The target is a YlbF family regulator from Eubacteriales.

Target sequence: MEQSLIDATERYAETIRNTDVYKNYQGQLFLIRQNPEKYQRVNEFRRKNYELQQSDGRDMDERIEALAEELERFREDPVVDDFFRAELAFCRMMQEVNLRVTEAIDFDMEFPL

Starting minibinder sequence: SYFFFYYLFFFWSPGIVKSLLEKRVKYLKKKGVSEKEIEKKMKNSVKAIVKYAGKVDPDMTEEDKEEMEKSLNEVVEFLIKQ

Folding the sequences together gives this model.
């Protein structure tokens, strides 16, 4: 990869690290990791979600409903809810950044979803 | 893992939602479900996805949910015809 692109990528990463959204995400990640049981529950939810995404669609509706109920219970715990809010905000920022880059370079996108 | 970071296990990207719908349509076609019955079942699948999205983002209005449902039903119609 050309050096000028490497240098631009490093500036891009530094800009992300200086955002309040990134700093809050890292702060909440640090805090939830201080409670291994809560962090384990978050990772179990992540696994169920990933397994749904890898499935063949057989039980999709029931599994989505189960994830929705579990997510509602997550939001009852303020430590987990704070982490979830921070992760969502960070992910939204990164998705917007990715979209802006792909549009700016005229990358061929199939259709909106 | 680094790979899991981009799948947003709490928040589904549009690509993830499309993939879920594609897999559901393909499964129903494989089981020999008629096209008309697939359309009916997929409306329920779309409603489940919209409900989940509302749990992810509690600031979604009913108007936002209706727009999402309409958009996803259009995606489903396209997927069924493939």
């Amino acid at each position: 990869m050309e050096q000028s692109l490497i240098d631009a990528t490093e500036r891009y990463a530094e800009t992300i690290r200086n955002t309040d959204v990134y700093k809050n995400y890292q702060g909440q990640l640090f805090l939830i990791r201080q409670n291994p049981e809560k962090y384990q529950r978050v990772n179990e939810f992540r696994r169920k979600n990933y397994e749904l995404q890898q499935s063949d669609g057989r039980d999709m509706d029931e599994r989505i409903e189960a994830l929705a109920e579990e997510l509602e219970r997550f939001r009852e715990d303020p430590v987990v809810d704070d982490f979830f809010r921070a992760e969502l905000a960070f992910c939204r920022m990164m998705q917007e950044v990715n979209l802006r880059v792909t549009e700016a370079i005229d990358f061929d996108m199939e259709f909106p979803l | 893992s680094y790979f899991f970071f981009y799948y947003l296990f709490f928040f589904w990207s549009p690509g993830i939602v499309k993939s879920l719908l594609e897999k559901r349509v393909k499964y129903l076609k494989k089981k020999g479900v008629s096209e008309k019955e697939i359309e009916k079942k997929m409306k329920n699948s779309v409603k489940a996805i919209v409900k989940y999205a509302g749990k992810v983002d509690p600031d979604m209005t009913e108007e936002d949910k209706e727009e999402m449902e309409k958009s996803l039903n259009e995606v489903v119609e396209f997927l069924i015809k493939q």

Every effect reported here is computed from a predicted structure, and neither structures nor outcomes are measured.

The first mutant, K23L, replaces a binder lysine that hydrogen-bonds to the backbone of target Q53. The predicted effect is unfavorable for binding, and the starting design remains the current lead. Leucine only grazes the target around Q53, and binder F9 loses its backbone bond to target N49. The site probably needs a hydrogen-bond donor.

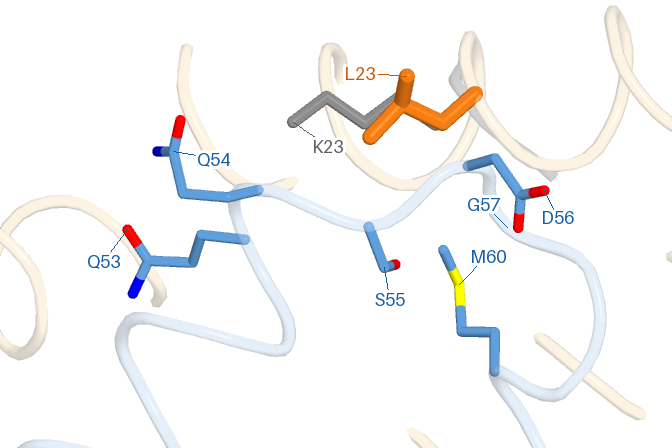
K23L near target Q53, S55 and D56, with the old side chain gray, the new one orange and target residues blue. The close-ups each come from a single predicted structure, whose polar contacts are dashed; the text counts only contacts that most of the models share.

F11M/F78Q changes a loop phenylalanine resting on target L88 and Q95, and another in helix 3 lying against target F111. Following these substitutions, the complex shows essentially unchanged predicted binding, and neither is kept. Methionine meets target L88, C91 and R92, plausibly serving as a hydrophobic replacement, while glutamine finds no lasting partner.

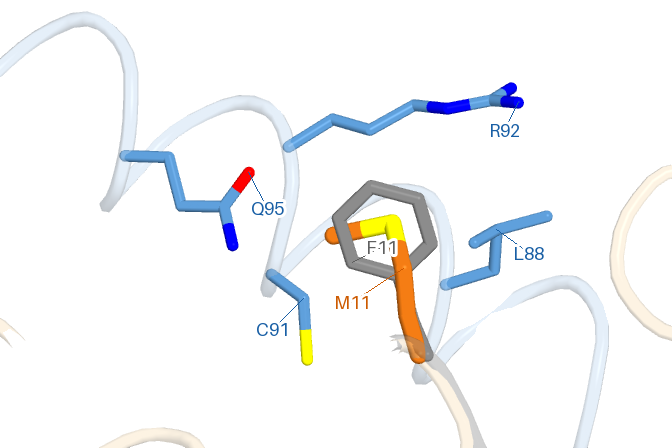
F11M beside target L88, C91, R92 and Q95.

F9L alters a loop residue that leans on target R46 and bonds through its backbone to target N49. Modelled binding holds, and the current lead is retained. Leucine keeps target R46 and adds E87, which may offset the lost hydrogen bond.

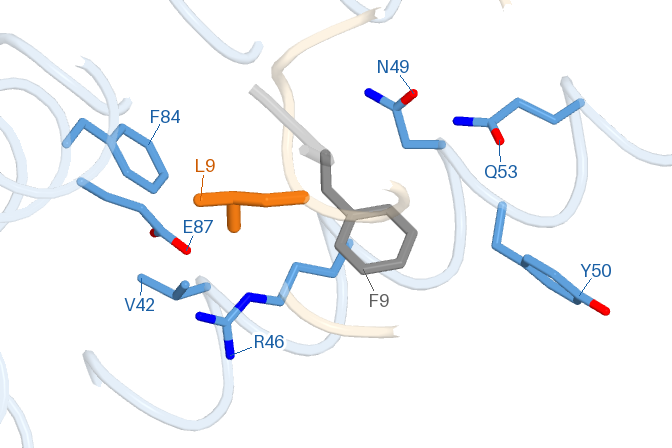
F9L among target R46, N49, Y50 and E87.

L20A shortens a helix 1 side chain seated against target L52 and M60. The variant shows about the same predicted binding and is not adopted. Alanine scarcely reaches M60, but other contacts rearrange, with binder W12 meeting target Q53, and these may compensate.

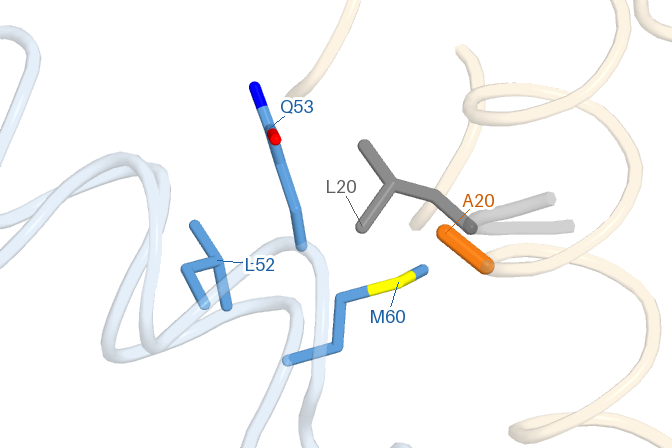
L20A facing target L52, Q53 and M60.

K41E reverses the charge of a helix 2 residue in marginal contact with target D61. The binder with K41E is a stronger predicted hit and becomes the current lead. Glutamate sits near the like-charged D61, so its own contacts do not explain the gain. The benefit may be indirect, since binder D59 now forms a salt bridge with target R85, and binder Y7 and A48 reach target M94 and E65.

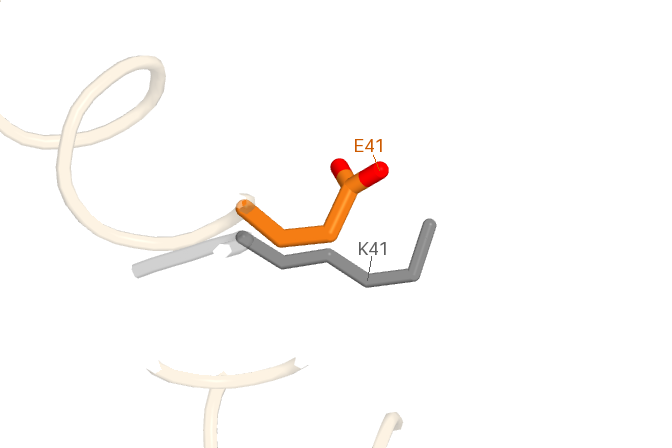
K41E, with no target residue near enough to be drawn.

K51L/K55F removes lysines that form salt bridges with target E65 and E72, respectively, the latter lysine also contacting target A68, L71 and R75. The computed effect on binding is unfavorable. Both new side chains lie on target A68, but their salt bridges are gone, as is that of binder D59. Hydrophobic contact seems a poor exchange for charge pairing along this acidic stretch.

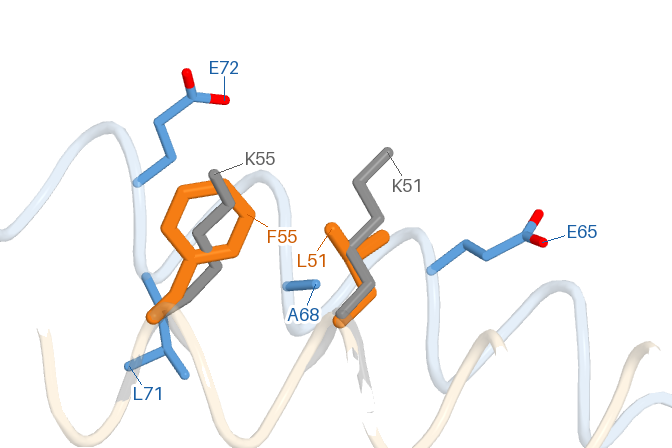
K51L/K55F opposite target E65, A68, L71 and E72.

L8N/D64E changes a loop leucine that brushes target Q53 and a helix 3 aspartate with no persistent target contact. Following the pair, the complex shows improved predicted binding, and both join K41E in the current lead. Binder N8 makes a backbone hydrogen bond to target Q53, and binder K51 pairs with target E69. Binder E64 still has no partner, making the asparagine the likelier contributor, although neither substitution is tested alone.

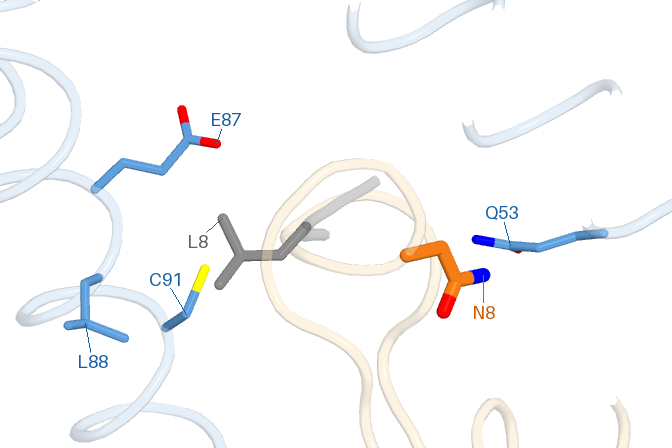
L8N with target Q53, E87, L88 and C91.

W12L replaces a loop tryptophan that hydrogen-bonds to target N49 and nestles against target L52 and I64. Predicted binding worsens. Leucine holds no stable contact, and binder N8 and F9 lose their backbone bonds to the target. The indole, which combines a broad surface with a donor, appears to anchor the loop.

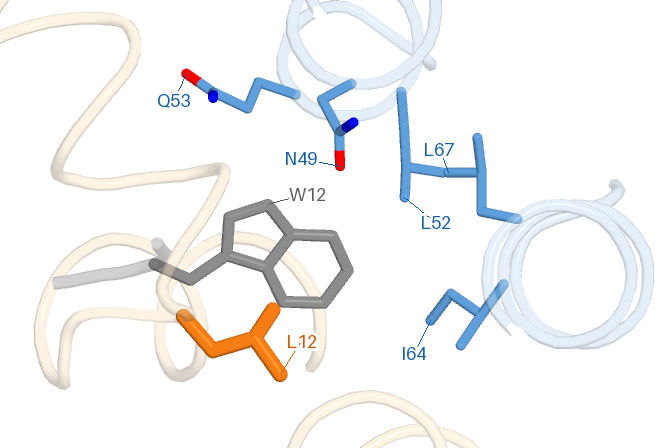
W12L near target N49, L52 and I64.

L20E/Y27L alters helix 1 where the leucine touches target Q53 and M60 and the tyrosine covers target G57 and R58. This variant shows greatly reduced binding in the prediction. Glutamate retains only Q53, and the new leucine only R58. A charge beside the hydrophobic M60 may be costly, as may the missing ring, but the effects cannot be separated.

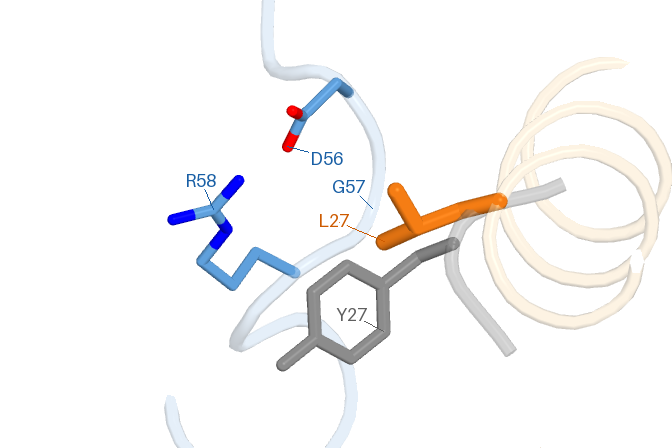
Y27L against target D56, G57 and R58.

W12T puts a small polar residue in place of the tryptophan that engages target N49, L52 and I64. The resulting binder is a weaker predicted hit than the current lead. Its pose shifts, leaving threonine loosely near target L88, C91, R92 and Q95, and binder N8 and F9 again lose their backbone bonds. This supports an anchoring role for tryptophan.

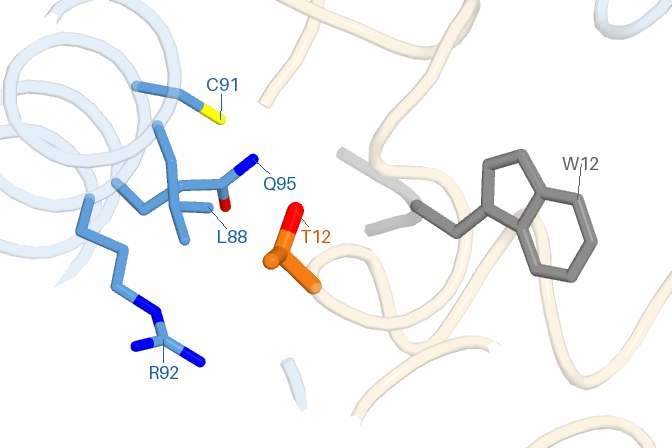
W12T near target L88, C91, R92 and Q95, with the old binder overlaid on the new pose.

A48L/V56I enlarges an alanine that sits on target I64 and a valine whose backbone bonds to target R75, both in helix 2. The expected effect is unfavorable for binding. Leucine contacts target D61 and E65 instead, isoleucine keeps the bond and adds target L88, and binder K51 loses its salt bridge. Leucine may be too bulky for the alanine's place, though either substitution could be responsible.

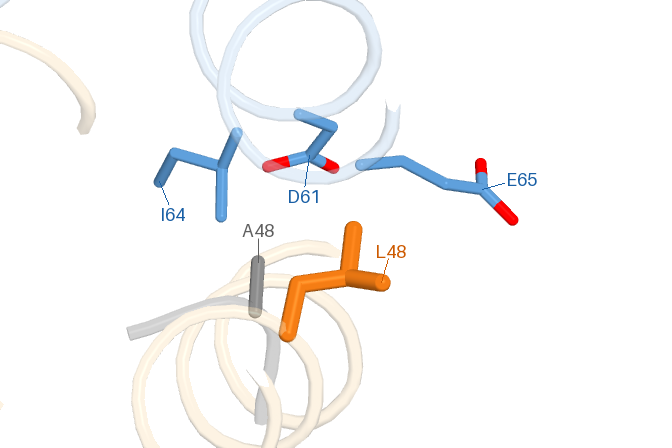
A48L beside target D61, I64 and E65.

F10Y/D59I changes a phenylalanine lodged among target L71, F84, E87 and L88, and the aspartate paired with target R85. Following these substitutions, the modelled complex shows severely impaired binding. Tyrosine hydrogen-bonds to target R46 and E87 but leaves L71 and L88, while isoleucine makes no lasting contact. The lost salt bridge and the repositioned ring may both contribute.

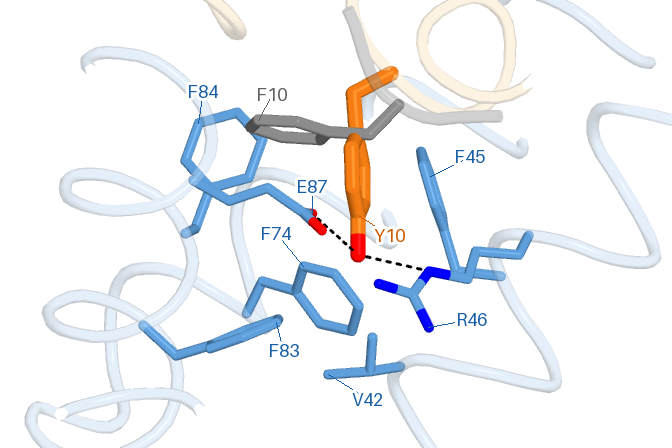
F10Y among target F45, R46, F84 and E87.

S1A/F11K alters the binder's first residue, which has no regular partner, and the phenylalanine spanning target L88, C91, R92 and Q95. Computed binding worsens. Neither new residue settles on the target, and binder N8 loses its backbone bond. The loss of hydrophobic cover at position 11 is the more plausible cause.

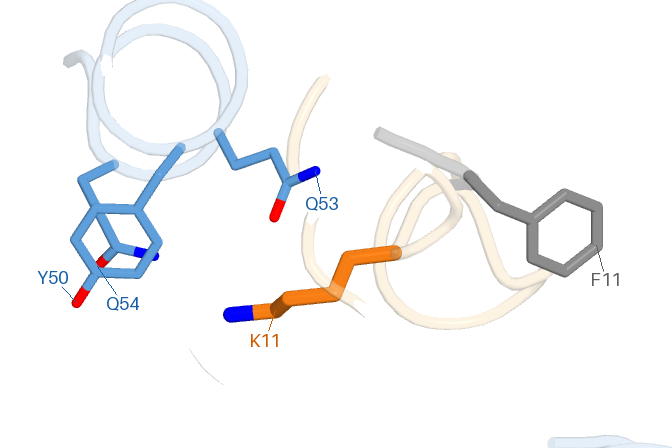
F11K near target Y50, Q53 and Q54, with the old binder overlaid on the new pose.

F78Y adds a hydroxyl to a helix 3 ring that has no consistent target contact in the current lead. The variant shows roughly unchanged predicted binding and is not carried forward. Tyrosine is likewise unengaged, suggesting that this position contributes little.

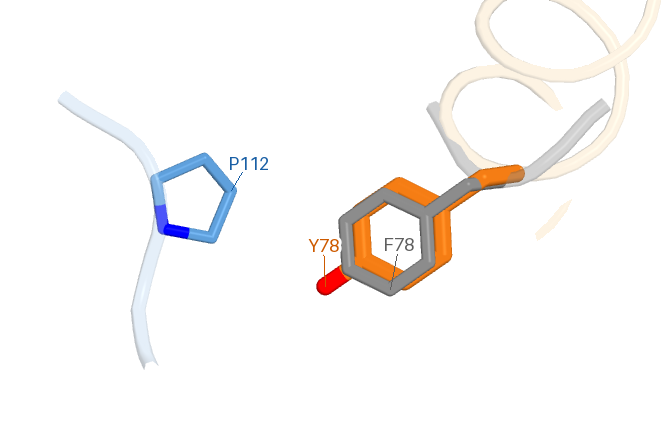
F78Y near target P112.

F11R/E41A replaces the ring lying across target L88, C91, R92 and Q95, together with the glutamate near target D61. This binder is predicted to be a weaker hit than the current lead. Arginine keeps L88 and hydrogen-bonds to Q95, but brings positive charge close to R92, while alanine hardly meets D61. Repulsion is a reasonable explanation, although removing the previously favorable glutamate may also matter.

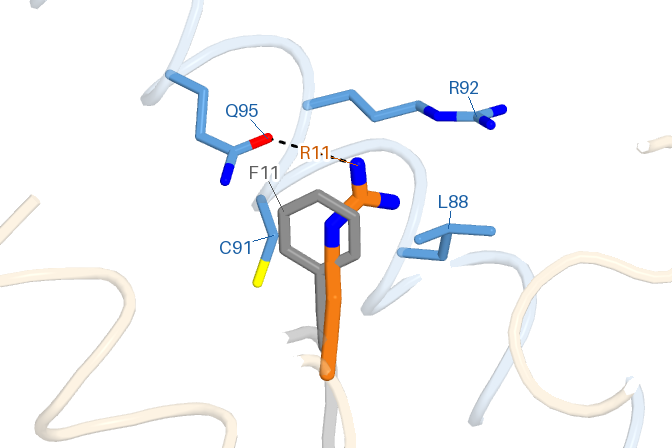
F11R beside target L88, C91, R92 and Q95.

D57K reverses the charge of a loop aspartate that touches target L88 and forms a salt bridge with target R92. The predicted effect is strongly unfavorable for binding. Lysine now confronts R92, and the bridge from binder D59 to target R85 also disappears. Turning attraction into repulsion probably unsettles this acidic binder loop.

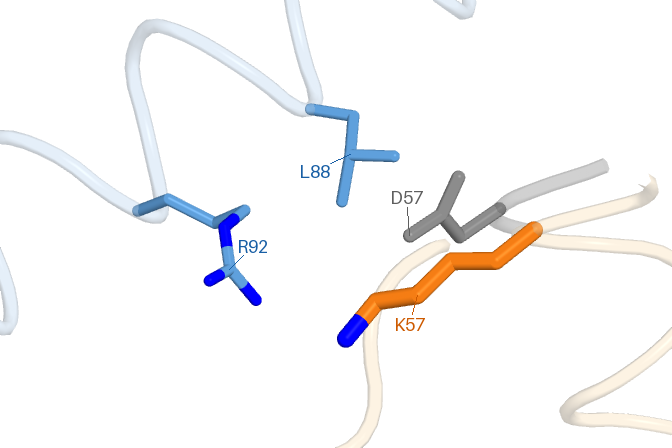
D57K facing target L88 and R92.

K23R/Y52R changes the lysine bonded to the backbone of target Q53 and S55, and a tyrosine that lies against target F45, L67 and A68 while bonding to N49. Following the pair, the complex shows sharply impaired predicted binding. Binder R23 keeps the bond to Q53, and binder R52 keeps that to N49 but leaves F45 and L67. Binder F9 and W12 lose their own bonds to target N49. Charge in the tyrosine's hydrophobic site is the likelier problem, though it is not isolated.

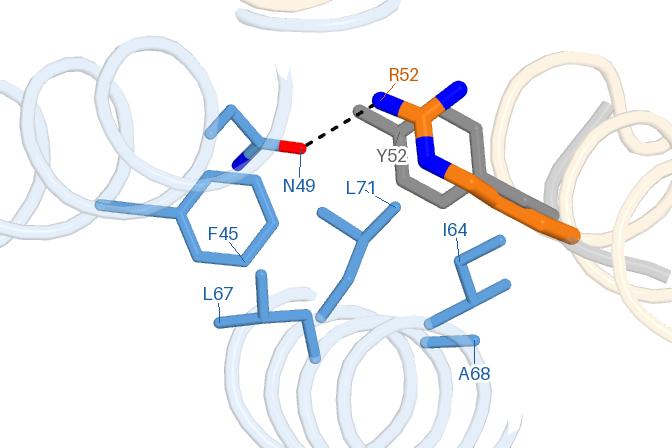
Y52R among target F45, N49, I64, L67 and A68.

L20Y places an aromatic ring where leucine meets target Q53 and M60. Modelled binding worsens greatly. Tyrosine contacts target L52 and M60, while binder F10 loses target E87 and L88, and binder K51 its salt bridge. Since alanine was tolerated here in the starting design, excess bulk may be displacing the binder.

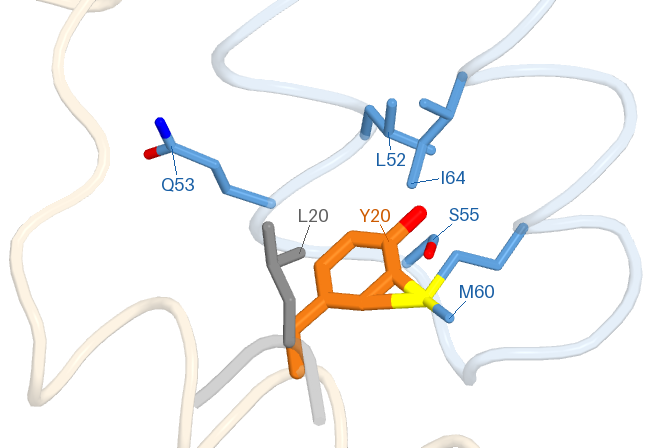
L20Y near target L52, Q53, M60 and I64.

The best design overall carries L8N/K41E/D64E. It is predicted to bind far better than the starting design, and its interface is modelled with confidence.

Final sequence: SYFFFYYNFFFWSPGIVKSLLEKRVKYLKKKGVSEKEIEKEMKNSVKAIVKYAGKVDPDMTEEEKEEMEKSLNEVVEFLIKQ

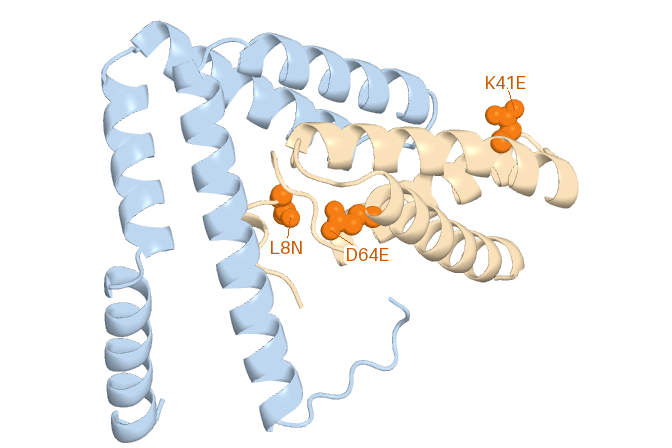
The final complex, with the target pale blue, the binder pale orange and the side chains that differ from the start as orange spheres.

The predictions favor a binder with an aromatic center. Binder W12 and Y52 each combine hydrophobic contact with a hydrogen bond to target N49, and F10 and F11 cover the surface around target L88. The evidence is most direct for W12, since the others change only in paired substitutions. At position 11, methionine appears acceptable, whereas mutants carrying a positive charge fare worse.

Around this center, the predictions favor polar complementarity: acidic binder residues at 57 and 59 for target R92 and R85, lysines at 51 and 55 for target E69 and E72, and a donor at 23 for the target backbone at Q53. They also favor binder E41, for reasons its contacts leave unclear, and N8 together with E64. Binder positions 9 and 78 tolerate the substitutions tried. The changes to avoid are positive charge facing target R92, a smaller residue at binder position 12 and a large ring at 20, and, less certainly, charge at 20 or 52 and added bulk at 48.